Student: The target is a Fur family transcriptional regulator from Bacteroidales: MDMDAYLDILKQREIRPTAIRLLILKAMMRFERAFSLLDLENELDTVDKSTASRTINLFLDHHLIHCIDDGSGSLKYSVCGNDCNCSVSELHAHFYCLK

The starting nanobody, numbered sequentially like the target, is: QVQLVESGGGLVQAGGSLRLSCAASGRLSSFKQMGWFRQAQGKEREFVATILIGFDLTYYTNSVKGRFTISRDDATNTVYLQMNSLKPEDTAIYYCAASRRLSPRLLYQAEEADYWGQGTQVTVSS

Predicted structure:
């Protein structure tokens, strides 16, 4: 059986699959907890910072990941499932979950 | 301490149906995937079905496609396996499994599971 769950996840979120997007998604899903841009960059040896950042924004726009404020002082992200209830947060200009 | 408890096994005649339940001691959202394996006497444990928690994407081994359906209920933290059109070849101990990781090839290899239930026997008589 040859299954590619990462491809199916991107398609479900209406994101055109590319090799880079698959690589980044695979790295994101290795984290058991919320991750920062730095955590992601450290996991990805060959992907430059601007490519990682643009992909994070794309995944945010398509509701594949969401922003989390865990109080650490850096933005964190987590992969968002279909049952993700990104509540309308209090009006905080610096933190939000895009839907 | 994660616990997975299977139930719903039993004896059924060929062509019949059973629904297996796997109750988790914690929230299903703590896992990336949950699924079912089975082990017939004298054989190795084999993949049956898996569900990607949060995406509700489901995958099945070829021999059960169209007959078995995996589903979940977050309110009870339970994953189900509905088994229809059962055949004697489906006779096995059925194990619930869960993983906190999403492997490149999903939970089709037992080594990808982090947690296992104790199993429930399904016997299909001819």
């Amino acid at each position: 059986m040859d299954m590619d769950a990462y491809l199916d996840i991107l398609k479900q979120r209406e994101i055109r699959p590319t090799a880079i997007r698959l690589l980044i998604l695979k790295a994101m899903m290795r984290f058991e907890r919320a991750f920062s841009l730095l955590d992601l960059e450290n996991e990805l040896d060959t992907v430059d910072k601007s490519t990682a950042s643009r992909t994070i924004n794309l995944f945010l726009d398509h509701h594949l990941i969401h922003c989390i404020d865990d109080g650490s002082g850096s933005l964190k992200y987590s992969v968002c499932g279909n049952d993700c209830n990104c509540s309308v947060s209090e009006l905080h200009a610096h933190f939000y979950c895009l839907k | 301490q994660v616990q997975l408890v299977e139930s719903g096994g039993g004896l059924v005649q060929a062509g019949g149906s059973l629904r297996l339940s796997c109750a988790a001691s914690g929230r299903l959202s703590s896992f990336k995937q949950m699924g079912w394996f089975r082990q017939a006497q004298g054989k190795e444990r084999e993949f049956v079905a898996t569900i990607l928690i949060g995406f509700d994407l489901t995958y099945y081994t070829n021999s059960v496609k169209g007959r078995f359906t995996i589903s979940r209920d977050d309110a009870t933290n339970t994953v189900y396996l509905q088994m229809n059109s059962l055949k004697p070849e489906d006779t096995a101990i059925y194990y619930c499994a869960a993983s906190r990781r999403l492997s490149p090839r999903l939970l089709y290899q037992a080594e990808e599971a982090d947690y296992w239930g104790q199993g429930t026997q399904v016997t299909v008589s001819s």

Tutor: Every structure and outcome here is a computed prediction, untested by experiment.

Student: The first step makes L28T and R105P in the binder, where neither Leu28 nor Arg105 has a steady target contact. Would you expect this to help engagement?

Tutor: No, predicted engagement is about the same. Thr28 and Pro105 form no lasting contacts either, which probably explains it. The starting design remains the running best.

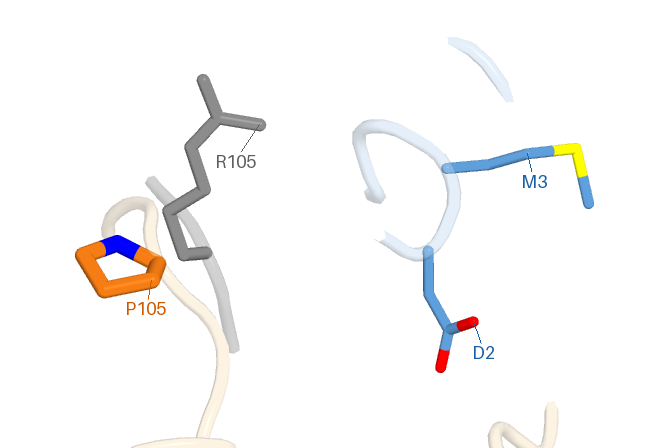
R105P near target Asp2 and Met3, with the old side chain gray, the new one orange and target residues blue. Each close-up shows one of several predicted models, with close polar atoms joined by dashes; the discussion ignores those that don't recur across predictions.

Student: Next come F55A and D56T in CDR2. Phe55 rests against target Ile9, Gln12, Arg13 and Leu64, with backbone hydrogen bonds to Gln12 and Asn82, while Asp56 grazes target Asn82. Does the pair weaken binding?

Tutor: Yes, predicted binding is far weaker, with no reliable pose. Replacing a ring with a methyl group probably removes much of the packing, though D56T may contribute.

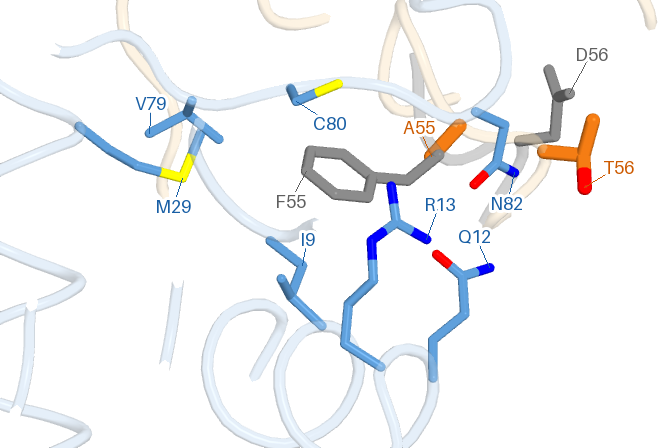
F55A and D56T overlaid on the earlier pose, near target Ile9, Gln12, Arg13 and Asn82.

Student: How would you categorise F55Y with L102I? Phe55 occupies that same patch, and Leu102 in CDR3 contacts target Ala5, Tyr6 and Met29, with a backbone hydrogen bond to Tyr6.

Tutor: Strongly affinity-reducing, in the prediction, with the binder's placement uncertain. Both edits look conservative, but tyrosine adds a hydroxyl that is costly to bury, and isoleucine branches closer to the backbone. Either might spoil the fit.

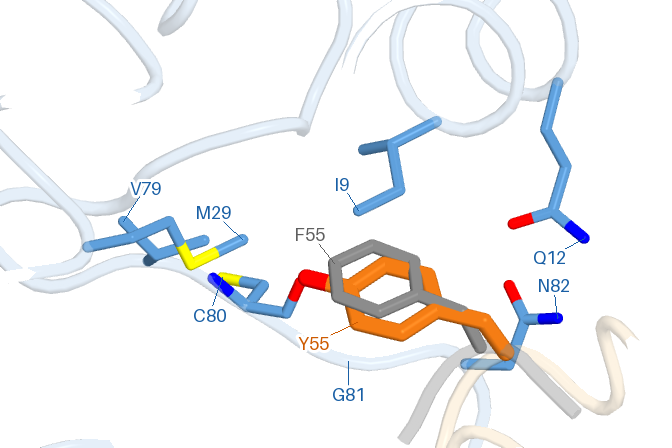
F55Y beside target Ile9, Gln12, Val79 and Asn82.

Student: Do Y59W and L102D reduce binding? Tyr59 lies against target Met3 and Asp8 and hydrogen bonds to the latter, while Leu102 meets target Ala5, Tyr6 and Met29.

Tutor: Yes, modelled binding drops sharply, and no clear pose emerges. Tryptophan lacks the hydroxyl that probably bonds to target Asp8, and aspartate brings charge to a largely nonpolar patch, so both are suspects.

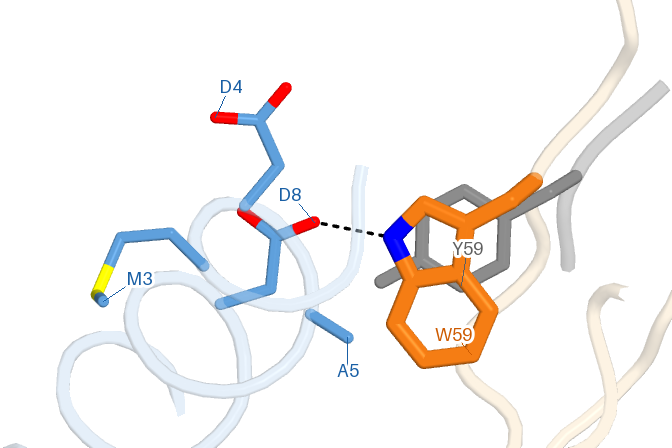
Y59W beside target Met3, Asp4, Ala5 and Asp8.

Student: Would you expect D56S, L102I and Y108R to help? Asp56 brushes target Asn82, Leu102 sits by target Tyr6, and Tyr108 in CDR3 leans on target Met3.

Tutor: No, they are predicted to hinder engagement, though less severely than the previous step. There is no dependable pose. Altered CDR3 packing against the target's first helix is plausible, but the edits cannot be separated.

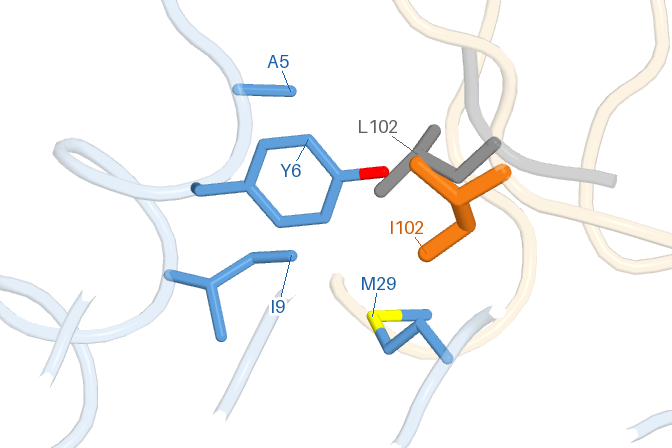
L102I overlaid on the earlier pose, near target Ala5, Tyr6, Ile9 and Met29.

Student: Do G54N, F55V and Y59W weaken binding? Gly54 shares a backbone-to-backbone hydrogen bond with target Asn82, Phe55 covers the patch around target Ile9, and Tyr59 bonds to target Asp8.

Tutor: Yes, the computed loss is large, and the binder finds no settled position. Three CDR2 contacts change together. Valine may be too short to replace the ring, although nothing isolates that edit.

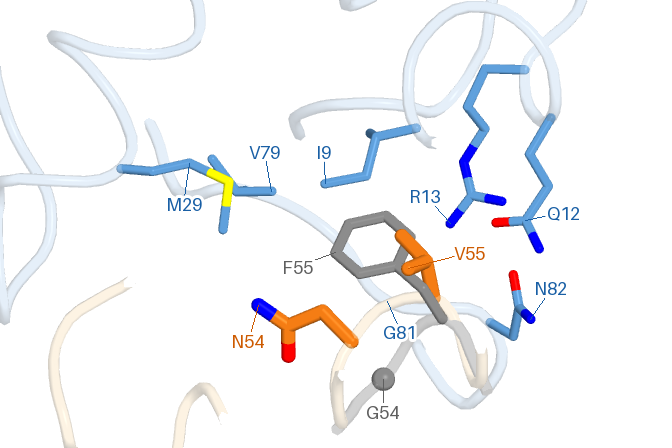
F55V and G54N overlaid on the earlier pose, near target Ile9, Arg13, Gly81 and Asn82.

Student: Categorise F55L, L57S and S103N. Phe55 and its CDR2 neighbour Leu57 both touch target Ile9, Leu57 also meets target Asp8, and Ser103 in CDR3 skims target Tyr6.

Tutor: Affinity-reducing by a wide predicted margin, with no trustworthy pose. Leucine lacks phenylalanine's flat face, and serine is small and polar, so the hydrophobic cover over target Ile9 probably thins.

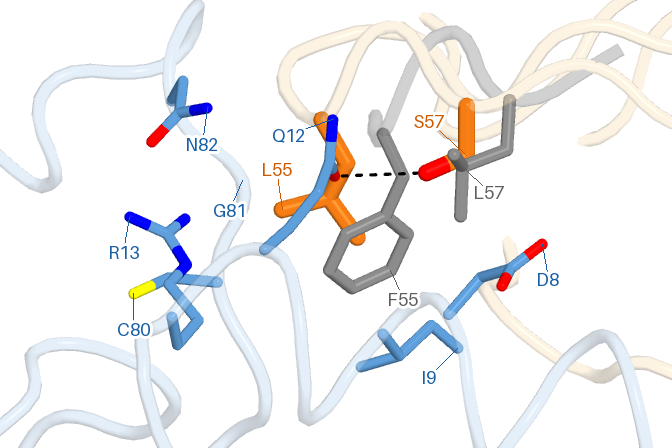
F55L and L57S beside target Asp8, Ile9, Gln12 and Arg13.

Student: Do D56I, Y59H and L102F reduce binding? Asp56 just reaches target Asn82, Tyr59 bonds to target Asp8, and Leu102 lies against target Ala5, Tyr6 and Met29.

Tutor: Yes, expected binding falls steeply, leaving no reliable contacts to inspect. The shorter histidine may miss target Asp8, and phenylalanine may crowd the space leucine fills.

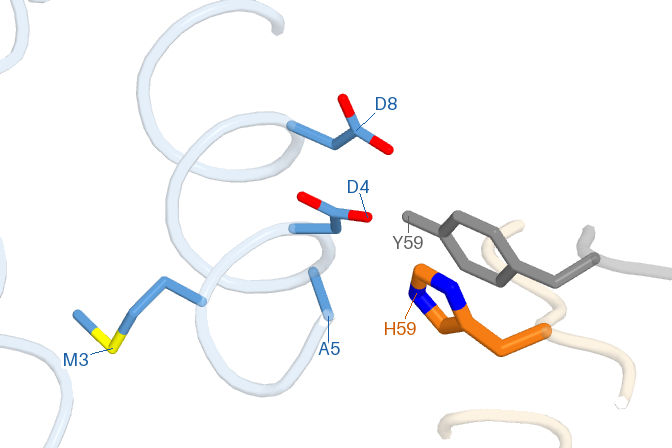
Y59H near target Met3, Ala5 and Asp8.

Student: Would you expect G54Y and Y108R to help? Gly54 has its backbone bond to target Asn82, and Tyr108 touches target Met3.

Tutor: No, predicted engagement is roughly unchanged, although the pose shifts. Tyr54 contacts target Cys80 and Gly81 and hydrogen bonds to the backbone of target His63. Arg108 forms a salt bridge with target Asp2. Binder Lys32 gains target Gly81, and binder Pro104 gains target Met29 and Arg30.

In exchange, binder Phe55 and Leu102 lose their backbone bonds to target Asn82 and Tyr6 respectively, and binder Tyr59 leaves target Met3. Gains and losses seem to cancel, so the starting design is still the running best.

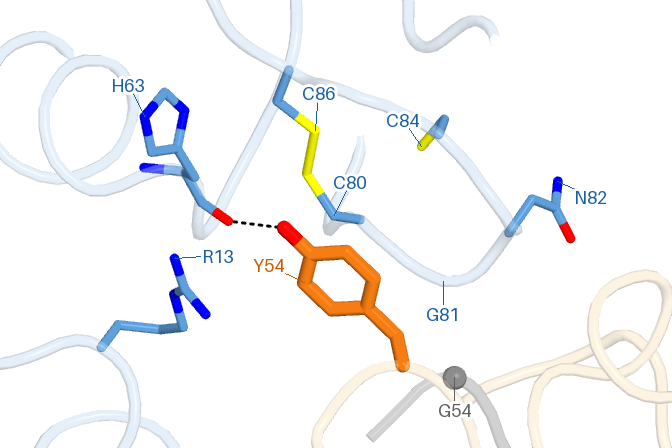
G54Y beside target His63, Cys80, Gly81 and Asn82.

Student: Do L102A and R105L weaken binding? Leu102 contacts target Ala5, Tyr6 and Met29, whereas Arg105, also in CDR3, has no steady partner.

Tutor: No, they strengthen predicted binding, and both carry forward in the new running best. The pose shifts, and Leu105 takes over target Ala5, Tyr6 and Met29, adding packing and a backbone hydrogen bond to target Asp2. Ala102 only grazes target Met29, and binder Tyr59 and Tyr108 lose target Met3. Shrinking one residue may let the other sit better on the helix, but neither edit earns the credit alone.

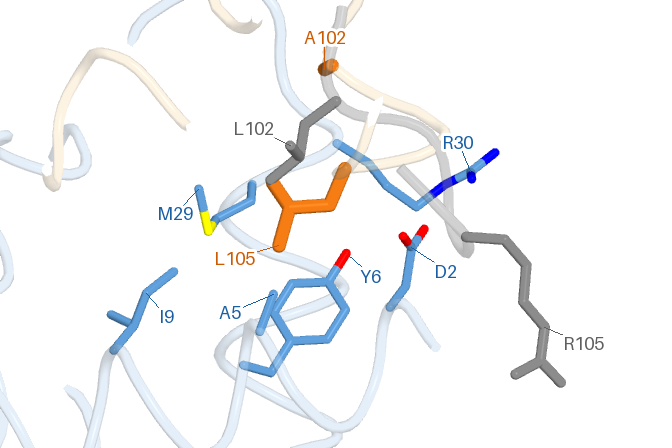
L102A and R105L, with the old binder overlaid on the new pose, near target Asp2, Ala5, Tyr6 and Met29.

Student: From that design, categorise D56Y, Y59W and Y108F. Asp56 still brushes target Asn82, Tyr59 now rests on target Ala5 while bonding to Asp8, and Tyr108 touches target Met1.

Tutor: Strongly affinity-reducing, as modelled, with no convincing pose. Losing the hydrogen bond to target Asp8 would fit the earlier Y59W results, though the other edits may matter too.

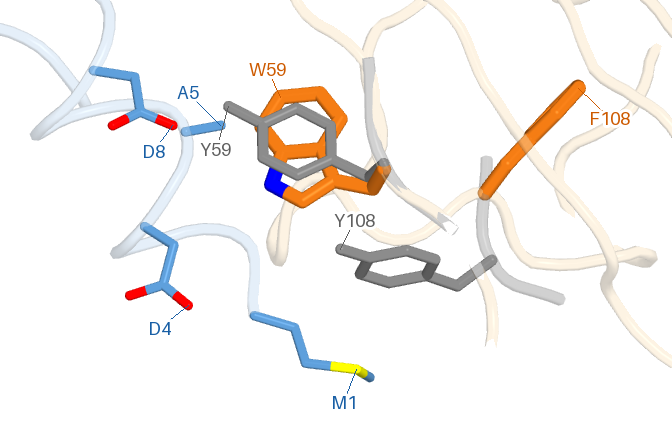
Y59W and Y108F overlaid on the earlier pose, near target Met1, Ala5 and Asp8.

Student: Do L57P and Y59W reduce binding? Leu57 lies across target Asp8 and Ile9, and Tyr59 meets target Ala5 and Asp8.

Tutor: Yes, predicted binding is much lower, and the placement is unclear. Proline removes a backbone NH and could distort CDR2. Every step containing Y59W has fared badly, but always with other edits alongside.

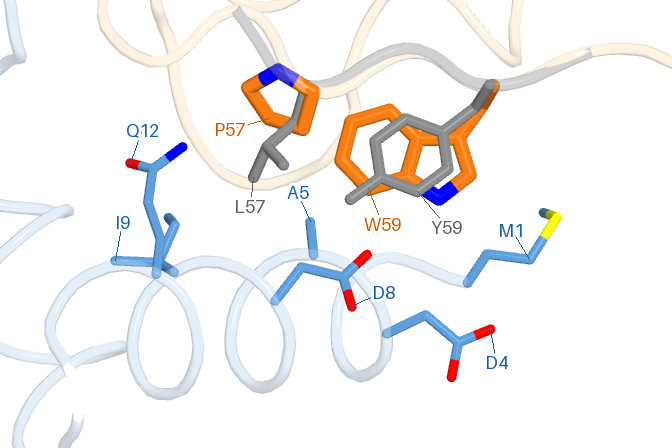
Y59W and L57P overlaid on the earlier pose, near target Ala5, Asp8, Ile9 and Gln12.

Student: Would you expect F55L, P104D and L105T to help? Phe55 now touches target Gly81 as well as its original partners, Pro104 skims target Asp2, and Leu105 covers target Asp2, Ala5, Tyr6 and Met29.

Tutor: No, they are expected to hinder engagement severely, and no firm pose remains. Both loops probably lose hydrophobic packing, and the new aspartate may repel target Asp2.

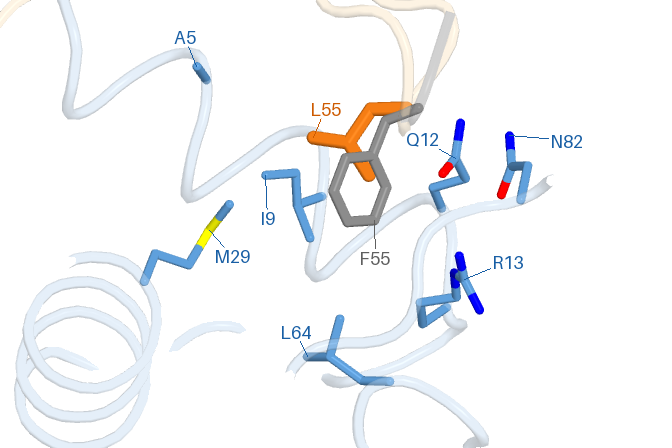
F55L overlaid on the earlier pose, near target Ile9, Gln12, Arg13 and Leu64.

Student: Do L52F and F55N weaken binding? Leu52 in CDR2 presses on target Ile9, as Phe55 does.

Tutor: Yes, greatly, according to the prediction, which gives no dependable contacts. Polar asparagine is a poor stand-in for a large nonpolar ring, and a ring at position 52 apparently cannot compensate.

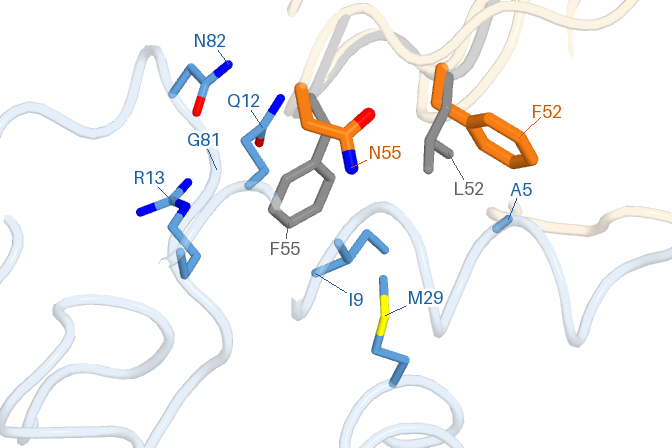
F55N and L52F overlaid on the earlier pose, near target Ile9, Gln12, Arg13 and Gly81.

Student: Categorise G54Q, Y59H and L105Y. The old residues hydrogen bond to target Asn82, Asp8 and Asp2 respectively, and Leu105 also fills the patch around target Tyr6.

Tutor: Affinity-reducing, with a large computed loss and an unresolved pose. Position 54 tolerates tyrosine in an earlier step, so glycine may not be essential. Histidine's shorter reach or the added bulk at 105 could be responsible.

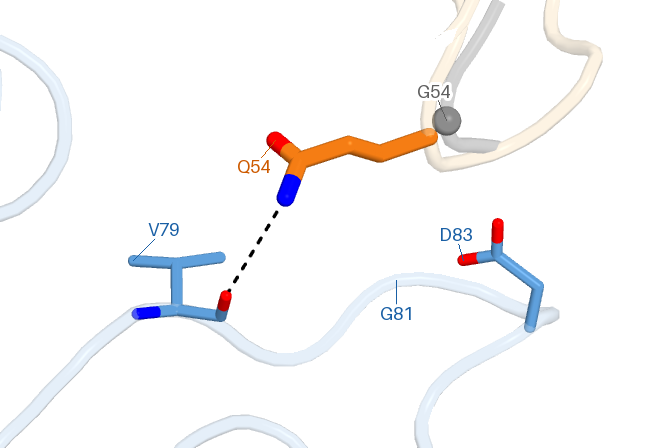
G54Q beside target Val79, Gly81 and Asp83.

Student: Do F55Y, P104G and Y108K reduce binding? Phe55 sits between target Ile9 and Gly81, Pro104 lightly touches target Asp2, and Tyr108 rests on target Met1.

Tutor: Yes, modelled binding is far weaker, with no credible pose. As in the other F55Y step, the hydroxyl may fit poorly. Glycine could also loosen CDR3, and lysine gives up an aromatic surface.

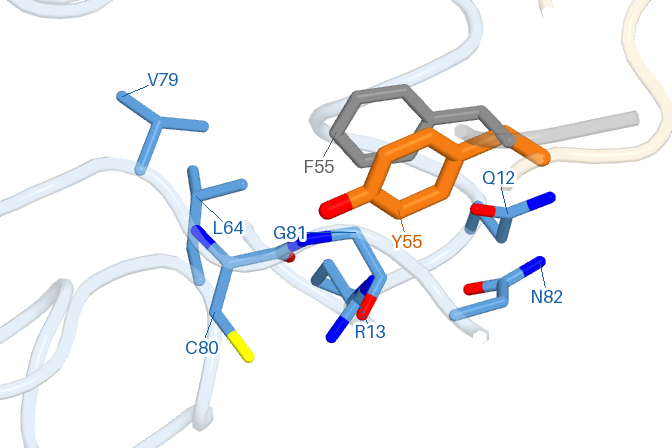
F55Y overlaid on the earlier pose, near target Gln12, Arg13, Leu64 and Val79.

Student: Would you expect F55L, L105P and Y108K to help? Phe55 covers the patch around target Ile9, Leu105 the one around target Tyr6, and Tyr108 meets target Met1.

Tutor: No, predicted engagement is far poorer, and the binder cannot be placed reliably. F55L again accompanies a large loss, which points toward the missing ring, but the CDR3 edits cannot be judged separately here.

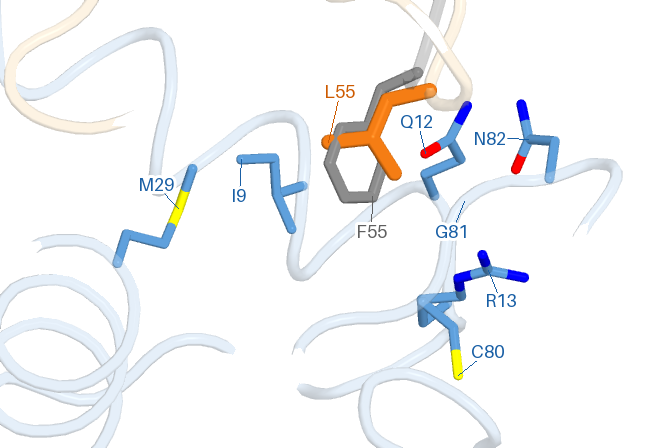
F55L near target Ile9, Gln12, Arg13 and Gly81.

Student: Do L28T, L105P and Q109R weaken binding? Leu28 in CDR1 and Gln109 in CDR3 have no steady contacts. Leu105 touches target Asp2, Ala5, Tyr6 and Met29, with its backbone bond to Asp2.

Tutor: No, they strengthen predicted binding, and this becomes the running best. Pro105 stays against target Asp2, Ala5 and Tyr6 but gives up Met29 and the hydrogen bond. Meanwhile binder Phe55 gains target Val79, binder Ser103 gains target Arg30, and binder Leu106 gains target Asp2. Proline may stiffen CDR3 in a shape that suits the helix. Thr28 and Arg109 make no lasting contact, so contacts cannot explain any part they play.

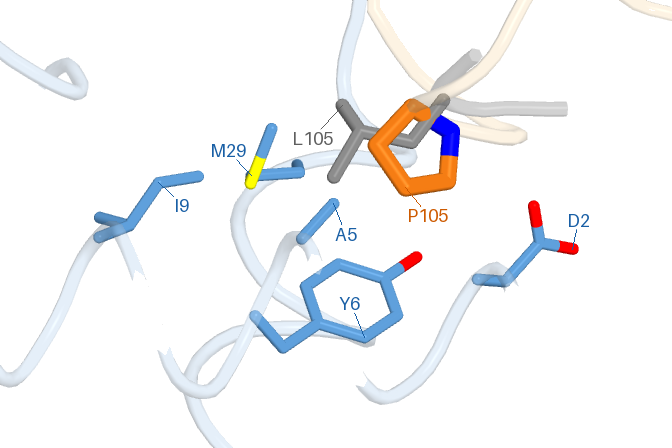
L105P beside target Asp2, Ala5, Tyr6 and Met29.

Student: Which design is best overall?

Tutor: This latest one, predicted to bind far better than the start, though its interface is modelled with only moderate confidence. It carries L28T, L102A, R105P and Q109R: QVQLVESGGGLVQAGGSLRLSCAASGRTSSFKQMGWFRQAQGKEREFVATILIGFDLTYYTNSVKGRFTISRDDATNTVYLQMNSLKPEDTAIYYCAASRRASPPLLYRAEEADYWGQGTQVTVSS

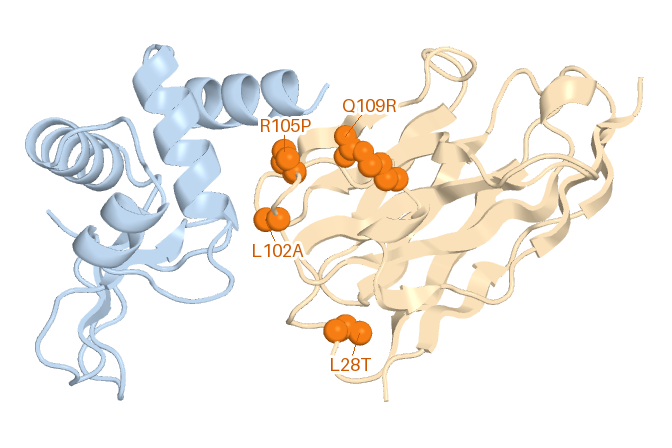
The whole final complex, with the target pale blue, the binder pale orange and side chains that differ from the start as orange spheres.

Student: What does this target want from a binder?

Tutor: The predictions favor two loops gripping the target's first helix. In CDR2, they favor Phe55 bridging target Ile9 and Arg13 to Leu64, Val79 and Gly81, with hydrophobic Leu52 and Leu57 also covering target Ile9. Binder Gly54 supplies a backbone bond to target Asn82, and binder Tyr59 a hydrogen bond to target Asp8.

In CDR3, they favor a small Ala102 paired with leucine or proline at 105 against target Ala5 and Tyr6, while binder Leu106 and Tyr108 cover target Met1. Context matters: L28T and R105P change little on their own, yet belong to the best design once L102A and Q109R are present.

The predictions argue against replacing binder Phe55, even with tyrosine or leucine, and against tryptophan or histidine at 59. They also discourage serine or proline at 57, isoleucine, phenylalanine or aspartate at 102, and threonine or tyrosine at 105. All these warnings come from combined edits, and the most consistent is to keep Phe55 and Tyr59.